# Minibinder substitutions against a halobacterial SRPBCC protein

The target is an SRPBCC family protein from Halobacteria.

Target sequence: MNTVTLSRSIDAPAETVREAMADLQAFTEAAGFDDVAVDGDEVVITNHVGLLELQLELVVTVDEPDRLVLDQRDGIFESMETRYTVTGDTESCEVTAETDFALDVAIVGAVLDATVIERQRSAELTRQLDWLQERFEDGS

Starting binder: SLFVDGFSDEELIEYMENVYEEIVEYMEELAELLEEYEEVEEELEENEDDEEALEEREYLKKEISRTRSKITYGLIVFALLLREYLKRNQ

Predicted structure:
């Protein structure tokens, strides 16, 4: 089990920032995936590698005023969960993004170091946090 | 999930080779982008208000990030193809 954790302070009301995250299409696209498809609580991420497609299917398991949690329904991980927590008030907030994942040992031992996946998740989560921060830089 | 249904063992190897070649091409692109980034950083050390260099730096940051992501997803697909091949061949 491997964990990536990032936090970002945003100069905007916690409720407003959380509401922006509820636009799953835009929020997920901010991570920089090739294609994102949202249908209700289901999110399908596609990345193209040559003529092949790598897909990750996620489902929202928690949708609360201070939390958004998505779990892998189908994908490359043995398990994967991403959690966003928004804490703060009407002046500012802190968004914490965490991904827990487990990989098949054969994949890790043969080709991939989990550190490579951790770096990629960190980059994707950073883009989402940047997207949130940039949206509200002029809206205060 | 990777769509490999119906691939023969020969096709799995062929796609592994193609993915490897794409990884190498992106690694070469990344090296060029990093060199360009260094050059733009040197220009900004000399003239920090160079508006064209500031715009180029932001462009290069995004391209570097995109290229690194392409390399990572290439490695993931390669690993999945290798796993499938090994699974079929015990």
């Amino acid at each position: 089990m491997n964990t990536v954790t990032l936090s970002r302070s945003i100069d905007a009301p916690a409720e407003t920032v959380r509401e922006a995250m509820a636009d799953l299409q835009a929020f997920t696209e901010a991570a920089g995936f090739d294609d994102v498809a949202v249908d209700g609580d289901e999110v399908v991420i596609t990345n193209h590698v040559g003529l092949l497609e790598l897909q990750l299917e996620l489902v929202v398991t928690v949708d609360e005023p201070d939390r958004l949690v998505l779990d892998q329904r189908d994908g490359i991980f043995e398990s994967m969960e991403t959690r966003y927590t928004v804490t703060g008030d009407t002046e500012s907030c802190e968004v914490t993004a965490e991904t827990d994942f487990a990989l098949d040992v054969a994949i890790v031992g043969a080709v991939l170091d989990a550190t490579v996946i951790e770096r990629q998740r960190s980059a994707e989560l950073t883009r989402q946090l940047d997207w949130l921060q940039e949206r509200f830089e002029d809206g205060s | 999930s990777l769509f490999v249904d119906g691939f023969s063992d020969e096709e799995l190897i062929e796609y592994m080779e193609n993915v490897y070649e794409e990884i190498v091409e992106y690694m070469e692109e990344l090296a060029e982008l990093l060199e360009e980034y260094e050059e733009v950083e040197e220009e900004l050390e000399e003239n920090e208000d160079d508006e064209e260099a500031l715009e180029e730096r932001e462009y290069l940051k995004k391209e570097i990030s995109r290229t690194r992501s392409k390399i990572t997803y290439g490695l993931i697909v390669f690993a999945l193809l290798l796993r499938e091949y090994l699974k079929r061949n015990q």

All structures and outcomes here are model predictions, and none has been checked by experiment.

## Round 1: R66H, T72V, F78L, L82A

With these four helix 2 substitutions, the design ranks far lower than the start, our first baseline. V72 keeps threonine's contact with target Q120 and adds V116, but the smaller L78 and A82 no longer reach target V111. H66 grazes target D34 instead of R127, and the binder's first two residues lose contacts. Reduced hydrophobic coverage may contribute, though no substitution is isolated.

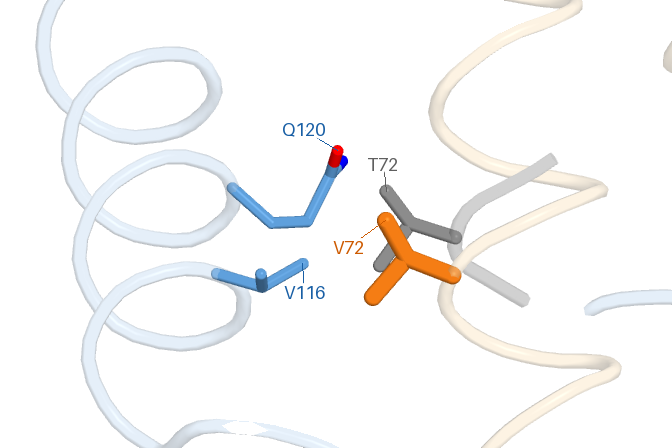
T72V beside target V116 and Q120, with the old side chain gray, the new one orange and target residues blue. In every panel, a dashed line is a polar contact in that particular model; the description keeps to bonds found in a majority of the models.

## Round 2: K70Y

This single helix 2 substitution is far inferior by the score. K70 forms a salt bridge with target D34, whereas the neutral tyrosine only brushes D34 and H48. Binder S65 also loses a backbone hydrogen bond to target R127. The likely lesson is that an aromatic ring cannot replace a positive charge beside this aspartate.

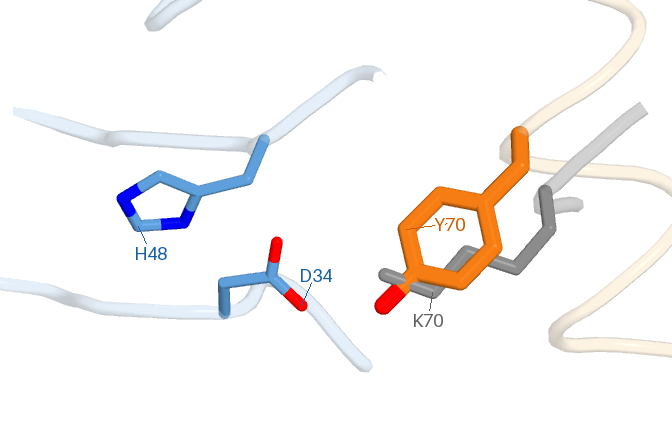
K70Y with target D34 and H48.

## Round 3: R66K, I76V

The pair, both in helix 2, ranks lower. Valine, one carbon shorter, still meets target L54, I76 and L112 but loses I117. K66 gives up arginine's faint contact with target R127, and binder S65 loses its backbone hydrogen bond there. A less completely filled hydrophobic patch is one possible cause.

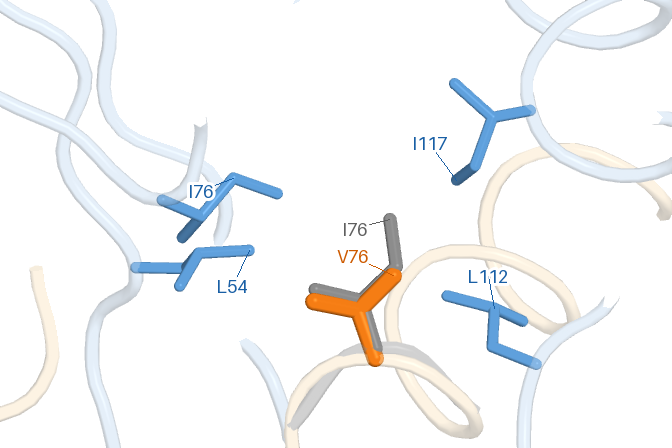
Binder I76V with target L54, I76, L112 and I117.

## Round 4: R68F, Y73L

These helix 2 substitutions put the design far below the baseline in rank. Y73 lies against target N47, L54 and Q120 and hydrogen-bonds to E124. Leucine keeps N47 and L54 and adds V49, but has no polar tip and loses Q120 and E124. F68 makes no lasting contact, where arginine skimmed target Q120. Position 73 may need polar reach as well as bulk.

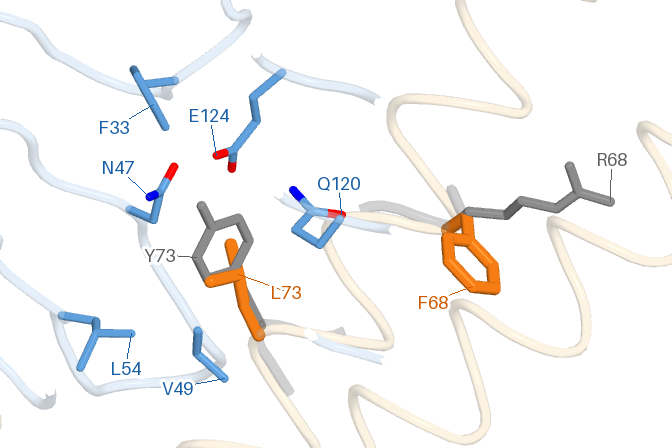
Y73L and R68F with target F33, N47, V49, L54, Q120 and E124.

## Round 5: F7D, E22M, S69H, V77F

The combination ranks much lower. In the N-terminal loop, aspartate removes F7's hydrophobic contact with target L52. In helix 1, M22 rests on target V49 and G50 but cannot keep glutamate's hydrogen bond to the G50 backbone. In helix 2, H69 trades a hydrogen bond to target R127 for one to N47, while the bulkier F77 leaves V49 for L52 and E53. Any of these could contribute.

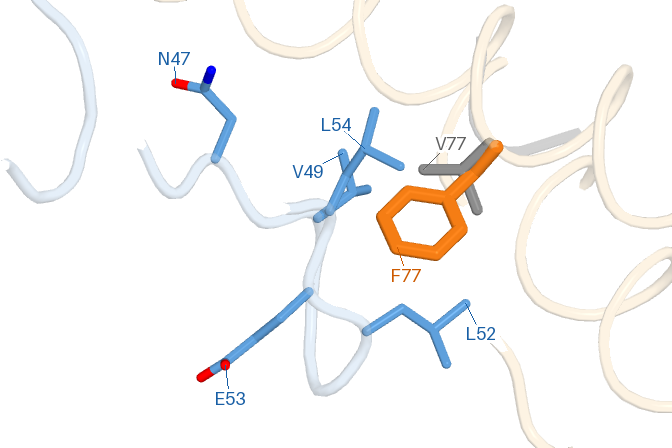
V77F with target N47, V49, L52, E53 and L54.

## Round 6: Y15H, K62Y

This design is superior by the score, and both substitutions enter the baseline. In helix 1, the smaller H15 keeps tyrosine's contact with target L52 but loses L51. Position 62, in helix 2, has no consistent target contact before or after. The contacts do not explain the gain.

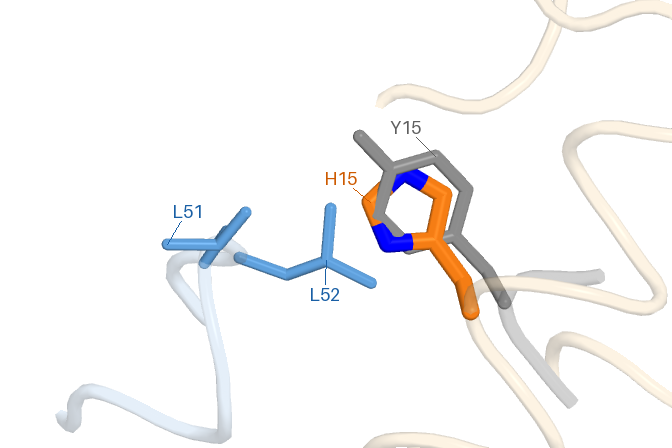
Y15H with target L51 and L52.

## Round 7: E58R

On its own, this helix 2 substitution ranks higher and is carried forward. Glutamate makes no stable contact, whereas arginine lies against target E134. Binder R66 also gains a salt bridge with target D34, although binder I76 loses target L54 and I76. Reversing the charge near an acidic surface plausibly helps, even though R58 shows no salt bridge itself.

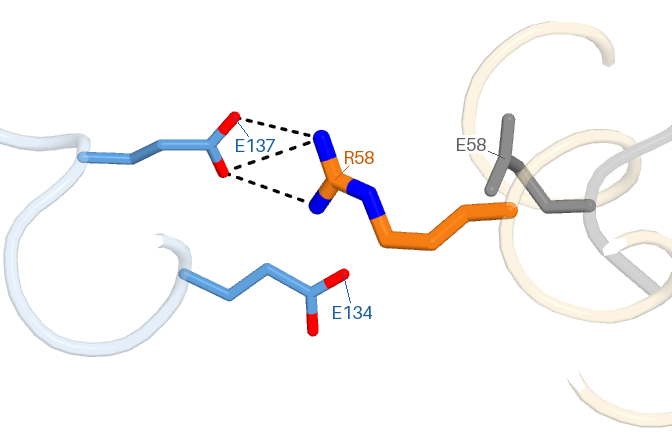
E58R with target E134 and E137.

## Round 8: S65E, Y73H

Together these helix 2 substitutions are inferior by the score. E65 replaces serine's hydrogen bonds to target R127 with a salt bridge. In the current baseline, Y73 touches target F33 and L54 and hydrogen-bonds to N47, Q120 and E124; the shorter histidine merely rests on N47. Binder R58 and Y62 also lose target E134 and R127, respectively. The new charge pair apparently cannot offset these losses.

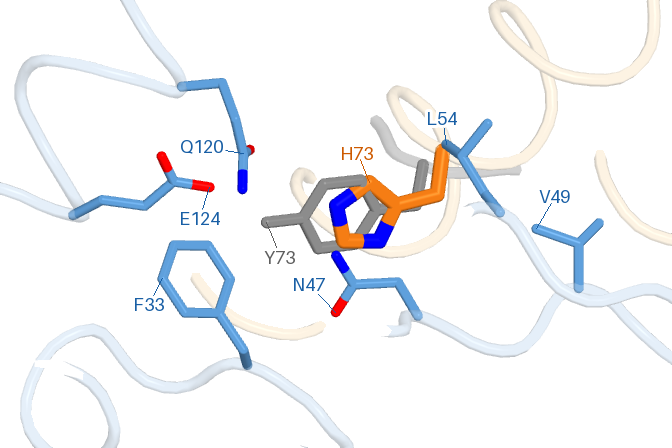
Y73H with target F33, N47, V49, L54, Q120 and E124.

## Round 9: V19I, F78H

The variant ranks about level with the baseline and is not kept. In helix 1, isoleucine covers target V49 as valine does. Position 78, in helix 2, is by now clear of the target with either ring. Such similar contacts fit the unchanged rank.

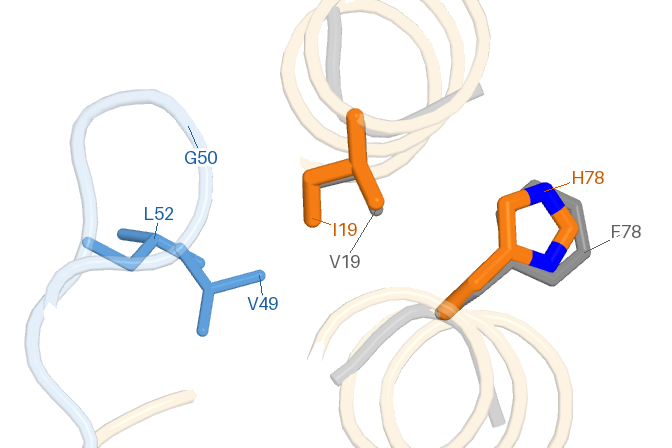
V19I and F78H with target V49, G50 and L52.

## Round 10: S1A, L2M, S69A, L80R

This set ranks far lower. No reliable binding arrangement is predicted, so only the old contacts can be read. In the N-terminal loop, S1 hydrogen-bonds to target Q55 and D74, and L2 touches L52. In helix 2, S69 hydrogen-bonds to target Q120 and R127, and L80 meets I107. Removing two hydroxyls and placing a charge beside a hydrophobic residue could each be costly.

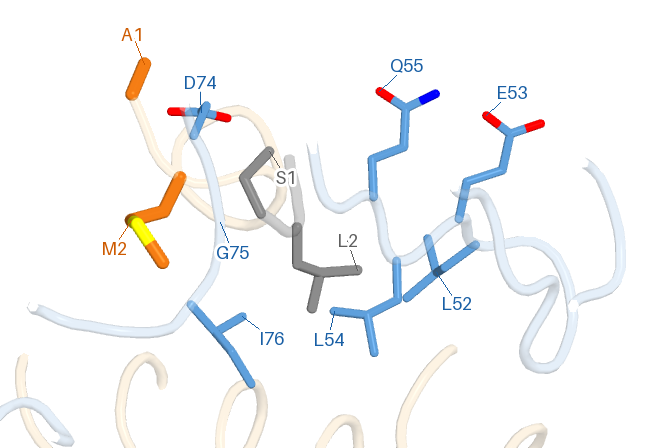
S1A and L2M, overlaid on the baseline's pose, with target L52, E53, L54, Q55, D74, G75 and I76.

## Round 11: N18A, Y73R, L81F, R83H

The resulting design ranks higher and becomes the baseline with all four substitutions. In helix 2, R73 gives up tyrosine's links to target F33, L54, Q120 and E124. It instead forms a salt bridge with D34, hydrogen-bonds to N47 and the H48 backbone, and lies along V49, a good match for a long chain with a charged tip.

Further along, F81 keeps leucine's contact with target L52, and H83 meets A110 and V111 where arginine met A106. In helix 1, A18 settles on target L51, which asparagine hardly reached. Elsewhere, binder Y62 gains hydrogen bonds to the target backbone at E29 and A30, and F3 reaches L52 as S1 and L2 lose their earlier contacts. The credit cannot be assigned to one substitution.

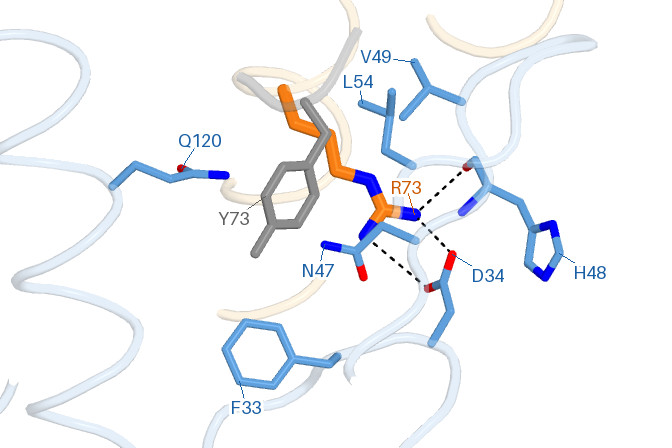
Y73R with target F33, D34, N47, H48, V49, L54 and Q120.

## Round 12: R58K, Y62L, S65I, R73L

By the score, this helix 2 set is far inferior. K58 loses target E134, and L62 loses E29, A30 and R127. I65 still touches target R127 but without hydrogen bonds, and L73 retains only nonpolar contact with N47. Binder K70 takes over the bonds to target D34 and H48, which apparently cannot make up for so many lost polar interactions.

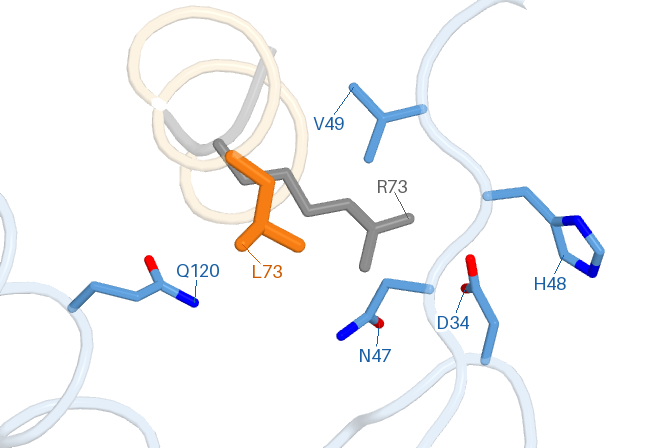
R73L with target D34, N47, H48, V49 and Q120.

## Round 13: L2I, A18L, V19L, R66E

The design ranks much lower, and the binder shifts on the target. In helix 1, L18 adds target G50 to L51, and L19 stays on V49. The loop residue I2 loses leucine's contact with target I107, while E66 in helix 2 leaves G32 and only grazes R127. Binder R58 and Y62 lose their links to target E134, E29 and A30. Extra helix 1 bulk or a negative charge near target D34 might drive the shift.

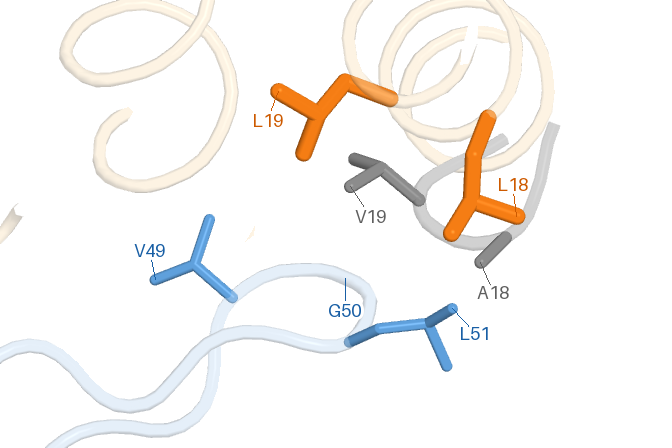
A18L and V19L with target V49, G50 and L51.

## Round 14: L2V, F3L, Y62K, L80M

These substitutions leave the design lower in rank. In the loop, V2 loses target I107, while L3 preserves phenylalanine's contacts with L52 and L54. In helix 2, M80 slips off target V111 and just brushes I107. K62 swaps tyrosine's contacts with target E29, A30 and R127 for a salt bridge with E134, which binder R58 no longer touches. The lysine may simply take over a partner that was already engaged.

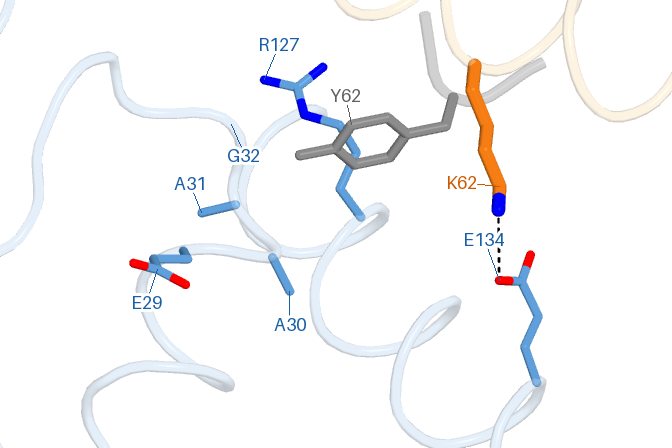
Y62K with target E29, A30, A31, G32, R127 and E134.

## Round 15: L2D, E22S, R58F, S65I

The variant is greatly inferior by the score, and its placement shifts. D2 in the loop loses target I107, and the short S22 in helix 1 loses the hydrogen bond to the G50 backbone. In helix 2, F58 still touches target E134 but lacks a complementary charge, and I65 meets A123 and R127 without serine's hydrogen bonds. Binder Y62's bonds to target E29 and A30 also go. Nonpolar contact seems a poor replacement for these polar links.

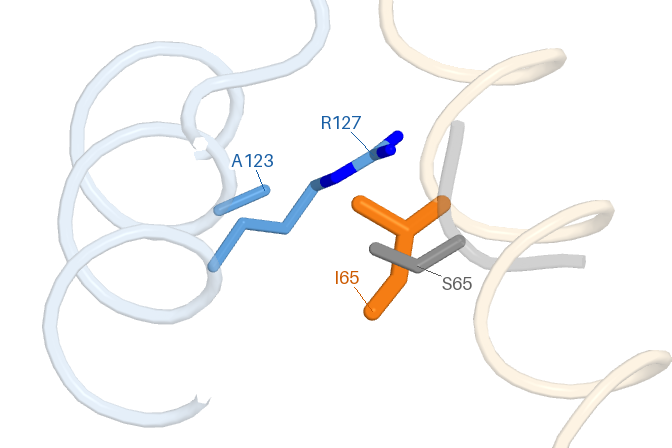
S65I with target A123 and R127.

## Round 16: F7W, H15L, R58H, A79R

This combination ranks far lower. The larger W7 in the loop loses target L52, while L15 in helix 1 keeps histidine's current contacts with L51 and L52. In helix 2, H58 still meets target E134 but is probably uncharged, and R79 loses alanine's light touch on V111. Binder L80 loses target V111 too. A charge beside this hydrophobic patch may be disruptive, but its effect is not isolated.

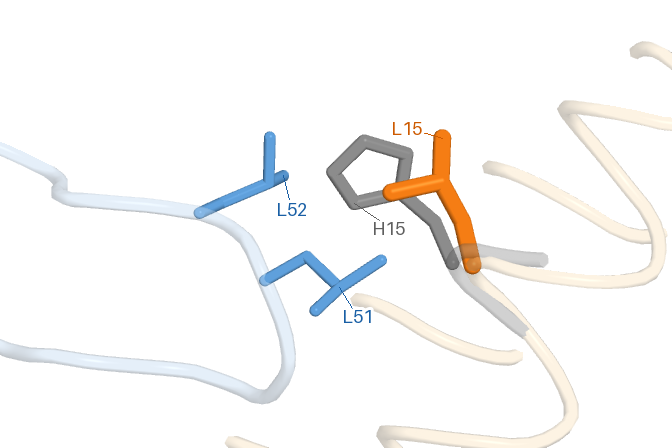
H15L with target L51 and L52.

## What the target wants from a binder

The best design comes from round 11 and carries Y15H, N18A, E58R, K62Y, Y73R, L81F and R83H. It ranks far higher than the start, with a confidently predicted interface.

Final binder: SLFVDGFSDEELIEHMEAVYEEIVEYMEELAELLEEYEEVEEELEENEDDEEALEERRYLKYEISRTRSKITRGLIVFALFLHEYLKRNQ

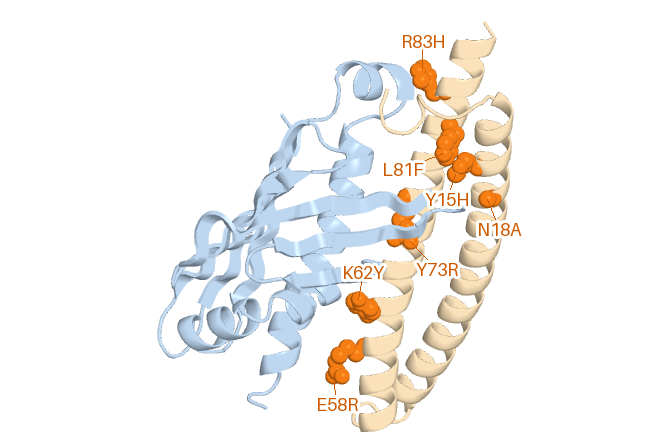
The whole final complex, with the target pale blue, the binder pale orange and side chains that differ from the start as orange spheres.

The predictions favor covering two hydrophobic patches. Binder F3, F7, H15, A18, V19, V77 and F81 cover the target's V49, L51, L52 and L54. Binder L2, I76, L80 and H83 cover the stretch from target I107 to V116.

They also favor positive charge facing the target's acidic residues, with R58 at E134 and R73 at D34. Single substitutions support arginine over glutamate at 58 and, in the starting design, lysine over tyrosine at 70. Hydrogen bonds complete the interface: binder E22 to the target's G50 backbone, Y62 to the E29 and A30 backbone, and the small serines at 65 and 69 to R127.

The predictions disfavor leucine or histidine at 73, loss of either serine, a shorter side chain at 76, and new charges at 7, 79 or 80 beside the hydrophobic patches. These warnings are tentative, because each comes from substitutions made in combination.